# Nanobody mutations against a YcfA family protein

The target was a YcfA family protein from an Anaerolineae bacterium.

Target sequence: MRWKNIKARDLQILIGKLDLKDGKNRSAPHRKYWYYLDGKKHHRITLPNIHGGSGSISTGFLQKIRNQLSVTNPQFIDLINCPLSAKEYEKIIRNK

Starting nanobody, numbered sequentially along the chain: EVQLVESGGGLVQAGGSLRLSCVASGITISDSAMAWYRQPPGNERDWVATILDDRTFYADSVKGRFTVSRDNAKNTLYLQMNSLEPEDTATYYCWDALRNIWGQGTLVTVSS

This is the structural model for those sequences.
Amino acid sequence: MRWKNIKARDLQILIGKLDLKDGKNRSAPHRKYWYYLDGKKHHRITLPNIHGGSGSISTGFLQKIRNQLSVTNPQFIDLINCPLSAKEYEKIIRNK
Amino acid sequence: EVQLVESGGGLVQAGGSLRLSCVASGITISDSAMAWYRQPPGNERDWVATILDDRTFYADSVKGRFTVSRDNAKNTLYLQMNSLEPEDTATYYCWDALRNIWGQGTLVTVSS
Repeated sequence: MRWKNIKARDLQILIGKLDLKDGKNRSAPHRKYWYYLDGKKHHRITLPNIHGGSGSISTGFLQKIRNQLSVTNPQFIDLINCPLSAKEYEKIIRNK
Repeated sequence: EVQLVESGGGLVQAGGSLRLSCVASGITISDSAMAWYRQPPGNERDWVATILDDRTFYADSVKGRFTVSRDNAKNTLYLQMNSLEPEDTATYYCWDALRNIWGQGTLVTVSS
């Protein structure tokens, strides 16, 4: 498990790869994003503010993000490190 | 206004080398995770390499042969490709993860 090297800025990869849409609630320390499937909101993902700096993320918060994405620990790492594609993630979601 | 422009592609013999460049304008790439992807003819776009701060990551198929780097002063991402093989033939794209922006691609053809 290689989670302690994951920083808030690393999570920008999730936003771009999965084309997550911002829920526009800017008053909270965490921002809500939506994953869309077939043009409709499918599930919500809560991320820290990635634009304000390179702060660390607790392991507990990373686990919450992984649970919201509905992926295993290796799949979560592969989404961020880039081997797991958006199309592969879509297949994972459709098989749930 | 924001652009990523790849260059350096071309025809090369197997075993040869090429260096690809991706020049960014309208943004500063040092803020972003940057990646290279490639799309072989008739196939899906595959991940090649990522640079994230000082960390680099590579697909197994290119590990040891390709090196991703960047020059923040020139706002440019690089891909050094050595020991090229015909299966490396593809259009290569750079990607800015923070902004979800792709370049237009540069074609690399590796002949045997």

All structures and binding effects here, however plausible, were computed and not measured.

## A to Y at position 33

In the nanobody's CDR1, A33 lay against target Q12 and I13 and made a backbone hydrogen bond to Q12. Tyrosine was predicted to diminish binding greatly. The mutant had no reliable docked structure, probably because the ring needed more room than this helix allowed.

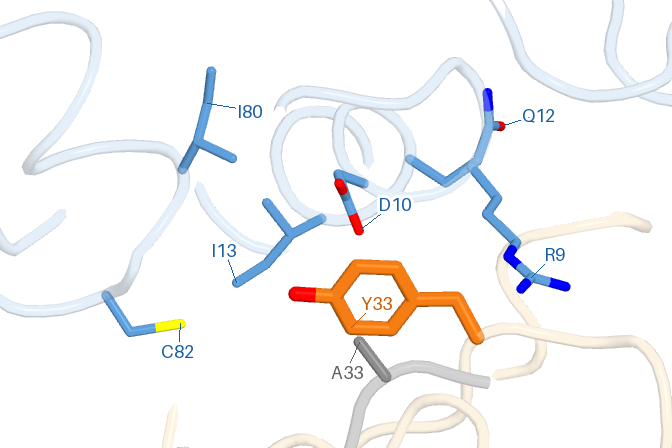
A to Y at position 33 near target Q12 and I13, with the old side chain gray, the new one orange and target residues blue. Here and below, any dashes link polar atoms that lie close in one sampled model; the text counts only contacts that most of the models share.

## D to E at position 31 and N to R at position 100

The binder's D31 (CDR1) made a backbone hydrogen bond to target R9, and N100 (CDR3) rested on target G16. The predicted effect was negative. The complex could not be modelled with confidence, and either longer side chain could have been responsible.

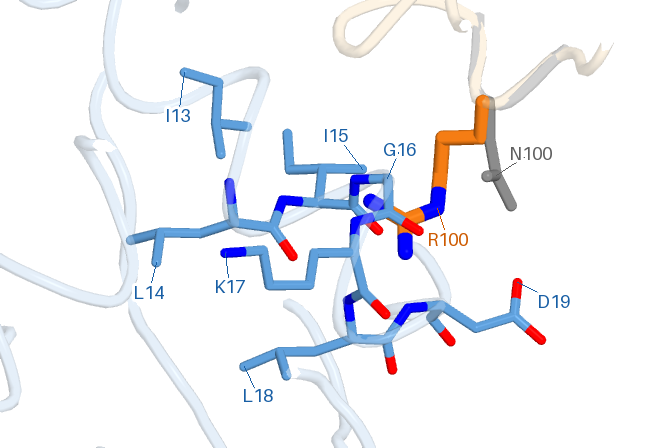
N to R at position 100, overlaid on the parent pose near target G16 and K17.

## T to K at position 56 and N to R at position 100

T56 in CDR2 had no lasting target contact, while N100 touched target G16. This mutant was predicted to bind much worse, and its placement was uncertain. Added positive charge may have suited the lysine-rich target poorly, although neither mutation was tested alone.

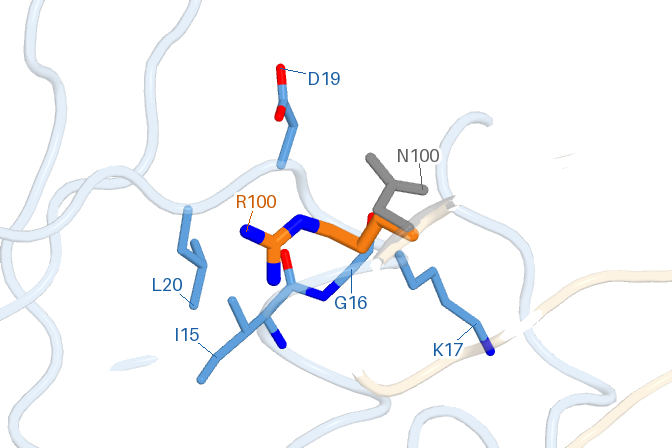
N to R at position 100, overlaid on the parent pose near target G16, K17 and D19.

## A to H at position 97 and L to N at position 98

Both CDR3 residues touched target Q12, with L98 adding a backbone hydrogen bond to it and A97 also reaching target I13. The pair was predicted to destabilize the complex severely. No dependable binding mode emerged, perhaps owing to crowding by histidine or the loss of nonpolar surface.

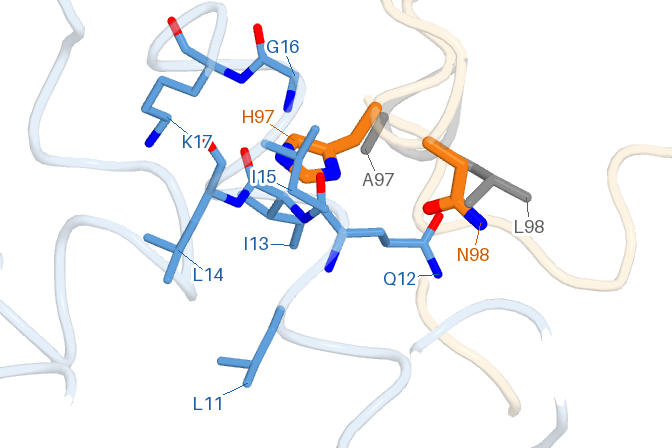
A to H at position 97 and L to N at position 98, overlaid on the parent pose near target Q12 and I13.

## S to Q at position 32 and R to F at position 55

S32 (CDR1) only grazed target R9 and Q12, whereas R55 (CDR2) formed a salt bridge with target D10. The mutations were predicted to weaken binding sharply, leaving the docking unresolved. Phenylalanine cannot pair with a carboxylate, a plausible cause, though glutamine may have contributed.

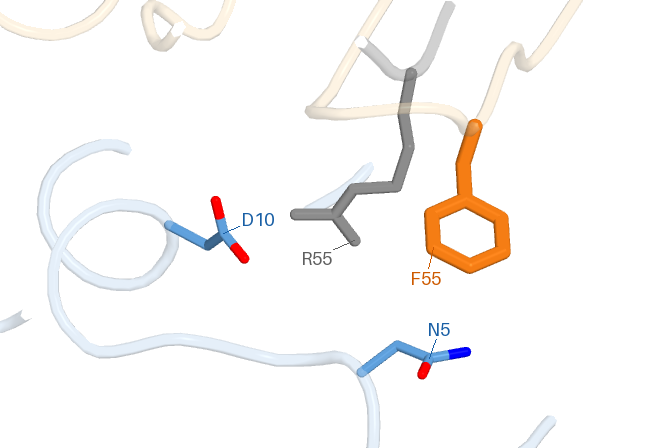
R to F at position 55 beside target N5 and D10.

## S to T at position 32 and L to I at position 98

S32 brushed target R9 and Q12, and L98 contacted and hydrogen-bonded to Q12. The predicted effect was strongly negative. Without a trustworthy structure, contacts could not explain why such conservative mutations cost so much.

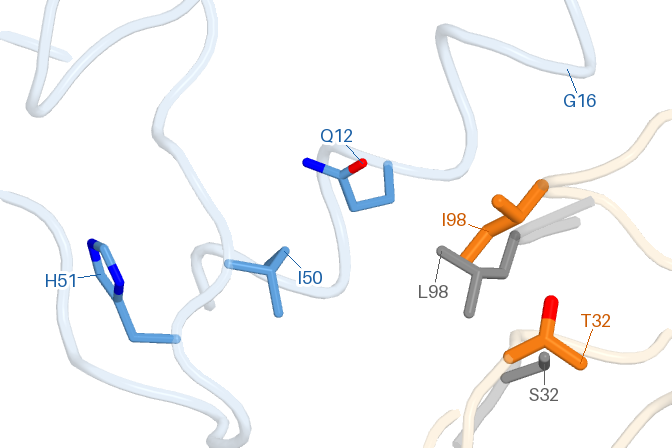
S to T at position 32 and L to I at position 98 near target Q12 and G16.

## D to Y at position 31 and D to Q at position 54

D31 had its backbone hydrogen bond to target R9, and D54 (CDR2) made no persistent contact. The mutant was predicted to boost binding greatly and became the parent sequence.

Y31 lay against target R9 and made a backbone hydrogen bond to target Q12, while Q54 still had no stable partner. The binder's L52 gained target I13. Its E44 stopped packing against target K87, and L98 lost its hydrogen bond to Q12. An aromatic ring pairs well with arginine, which may explain the gain, but the two mutations were not separated.

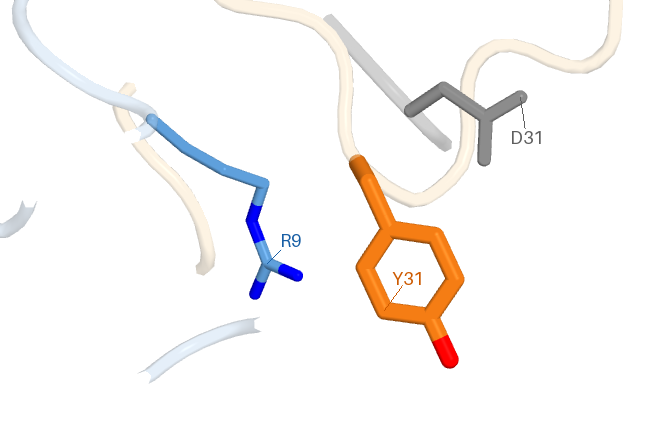
D to Y at position 31 beside target R9.

## A to F at position 33 and F to L at position 57

A33 sat against target Q12 and I13, and F57 (CDR2) against target M1 and N81. This combination was predicted to bind far worse. It gave no credible complex, echoing the earlier ring at position 33 and suggesting crowding there.

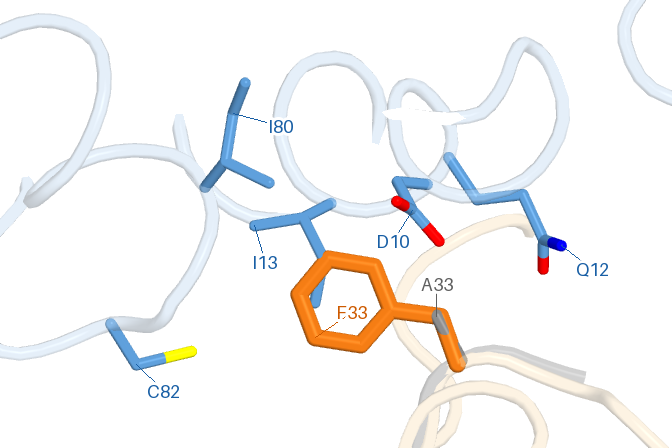
A to F at position 33, overlaid on the parent pose near target Q12 and I13.

## Y to D at position 31 and F to A at position 57

Y31 covered target R9 and hydrogen-bonded to target Q12, while F57 touched target M1 and N81. The mutations were predicted to weaken binding.

D31 kept the backbone bond but lost the R9 contact, and A57 scarcely reached N81. The binder's L52 lost target I13, and R55 lost a hydrogen bond to the backbone of target N5. Reduced packing probably outweighed relief of a like-charge approach between binder D53 and target D10.

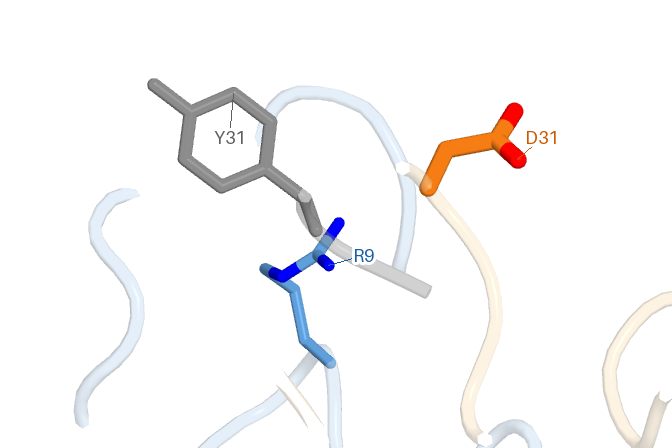
Y to D at position 31 beside target R9.

## N to F at position 100

N100 rested on target G16. Phenylalanine was predicted to destabilize the complex markedly, and the nanobody could not be placed reliably. As with arginine, a large side chain may have fitted poorly against the exposed backbone there.

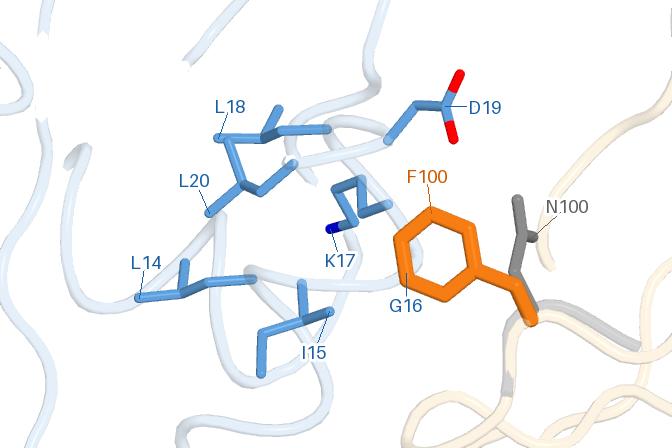
N to F at position 100, overlaid on the parent pose near target G16 and D19.

## F to L at position 57 and L to P at position 98

F57 contacted target M1 and N81, and L98 contacted target Q12, I15 and I50. The predicted effect was positive, so this mutant became the parent sequence.

L57 kept only N81, and P98 only Q12. However, the binder's D53 gained contacts with target K7 and R9, and exchanged its like-charge approach to target D10 for a backbone hydrogen bond. Binder Y31 lost its hydrogen bond to Q12, and A33 its packing there. Proline may have stiffened CDR3, or leucine let CDR2 settle closer, but neither could be credited alone.

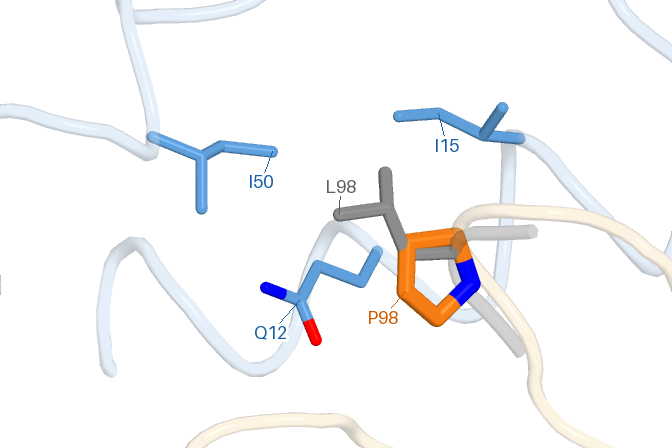
L to P at position 98 near target Q12, I15 and I50.

## A to F at position 33 and Q to Y at position 54

A33 touched target I13 and hydrogen-bonded to target Q12, and Q54 now lay against target K7. The pair was predicted to diminish binding drastically. No convincing structure resulted, again consistent with too little space at position 33, so the effect of Y54 stayed unknown.

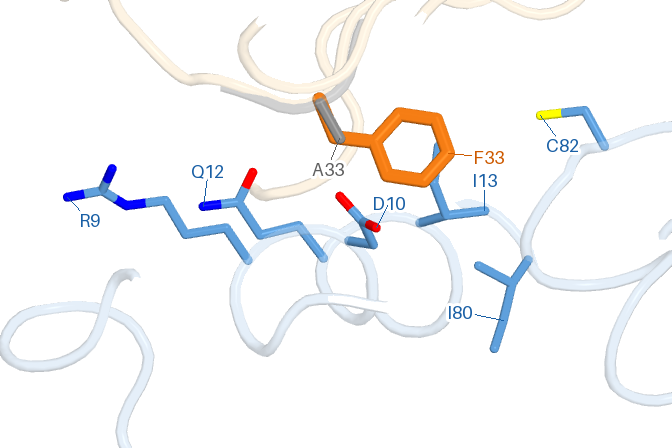
A to F at position 33, overlaid on the parent pose near target Q12, I13 and I80.

## T to Y at position 50 and R to N at position 55

T50 (CDR2) touched target C82. R55 formed a salt bridge with target D10 and hydrogen bonds to target N81 and the N5 backbone. The mutant was predicted to bind much worse, with no settled orientation. Short, neutral asparagine probably could not maintain that network, and tyrosine may have crowded C82.

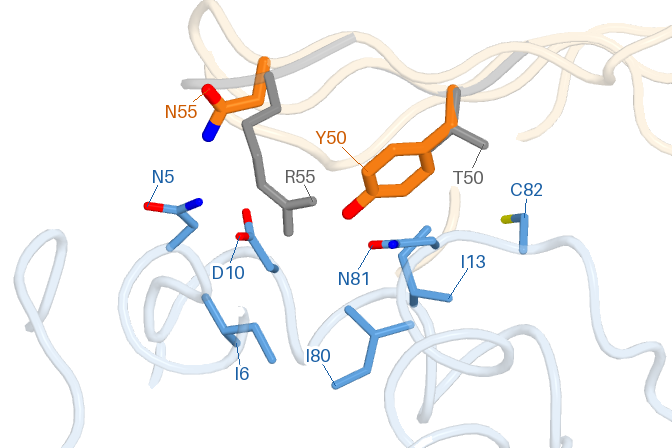
T to Y at position 50 and R to N at position 55, overlaid on the parent pose near target D10, N81 and C82.

## A to Q at position 33 and A to Y at position 97

Both alanines lay against target I13. A33 also made a backbone hydrogen bond to target Q12, and A97 a main-chain bond with target G16. The predicted effect was heavily negative, and the docking was unreliable. Larger side chains likely held these backbones away from the helix.

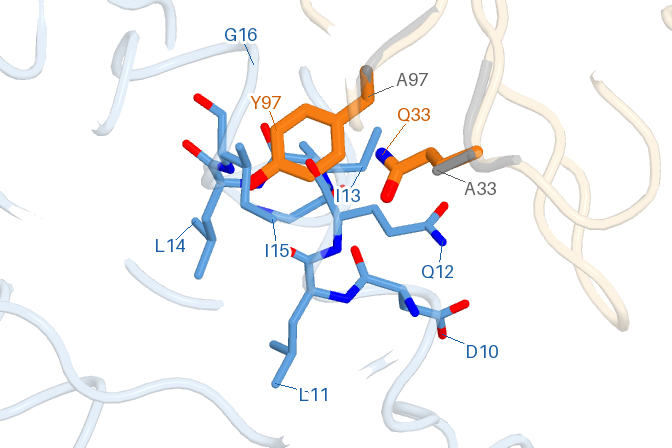
A to Q at position 33 and A to Y at position 97, overlaid on the parent pose near target Q12, I13 and G16.

## L to G at position 57

L57 leaned on target N81. Glycine was predicted to weaken binding greatly and made no lasting contact. Although binder A33 regained packing on target Q12, D53 lost target K7 and N100 lost its hydrogen bond to target G16. Removing the side chain probably cost both packing and loop rigidity.

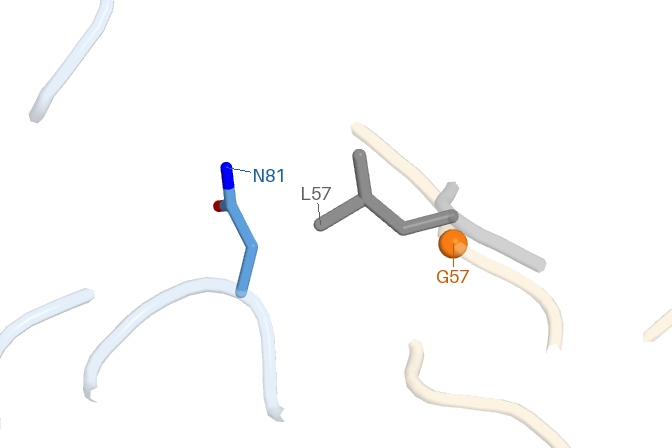
L to G at position 57 beside target N81.

## Y to H at position 31 and W to Y at position 95

Y31 lay on target R9, and W95 (CDR3) spanned target I13, G16 and K17. The mutations were predicted to destabilize the complex substantially. No firm binding mode was found, possibly because one or both smaller rings covered too little of the helix.

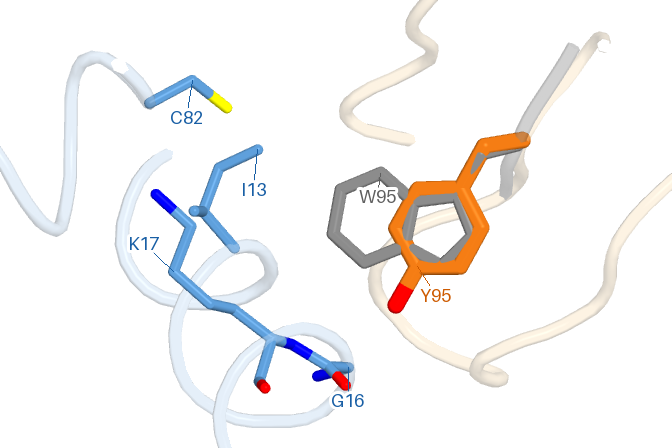
W to Y at position 95, overlaid on the parent pose near target I13, G16 and K17.

## T to V at position 50

T50 contacted target C82. Valine was predicted to strengthen binding and was carried into the parent sequence. V50 kept that contact, and binder Y31 recovered its backbone hydrogen bond to target Q12. Swapping a hydroxyl for a methyl probably suited this nonpolar spot without adding much bulk.

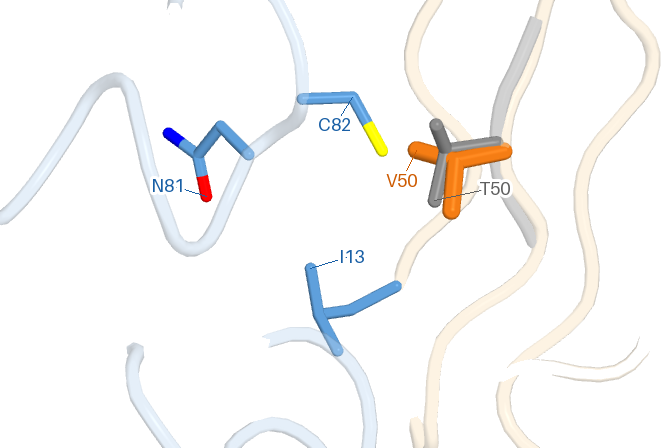
T to V at position 50 near target I13, N81 and C82.

## V to I at position 50

V50 sat against target C82. Isoleucine was predicted to diminish binding sharply. It still touched C82, so the contacts did not explain the drop, although the extra carbon may have overfilled the site.

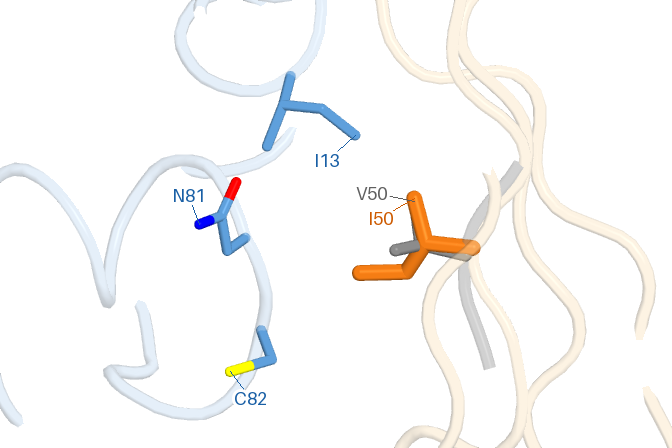
V to I at position 50 near target I13, N81 and C82.

## The resulting nanobody

The best design carried Y31, V50, Q54, L57 and P98. It had a confidently modelled interface and was predicted to bind far better than the starting nanobody.

Final sequence: EVQLVESGGGLVQAGGSLRLSCVASGITISYSAMAWYRQPPGNERDWVAVILDQRTLYADSVKGRFTVSRDNAKNTLYLQMNSLEPEDTATYYCWDAPRNIWGQGTLVTVSS

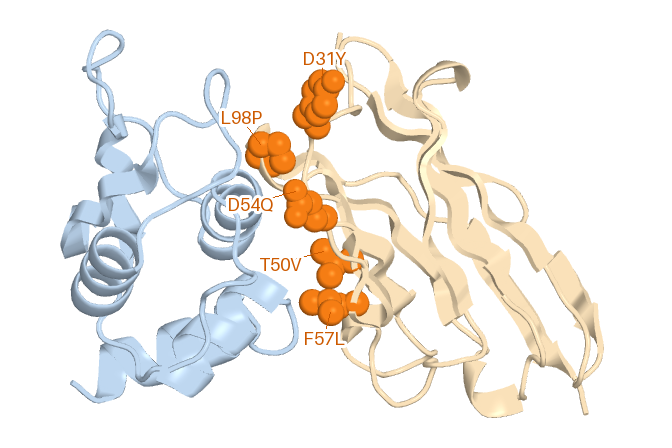
The whole final complex, with the target pale blue, the binder pale orange and side chains differing from the start as orange spheres.

## What the predictions favored

The interface centred on the target helix from R9 to K17. There the predictions favored small residues at binder positions 33 and 97, whose backbones hydrogen-bonded to the helix. Around them lay broad rings, Y31 on target R9 and W95 across target I13, G16 and K17, while compact, polar N100 bonded to target G16 and D19.

Near target N81 to P83, they favored nonpolar side chains: valine at binder position 50 and leucine at 57, alongside W47. Binder D53, R55 and E44 kept salt bridges to target R9, D10 and K87, respectively. Support for Y31, Q54, L57 and P98 came largely from paired mutations.

Single mutations argued against a ring at binder position 33 or 100, isoleucine at 50 and glycine at 57. Paired mutations suggested, less firmly, avoiding enlargement of A97 or replacement of R55 or W95.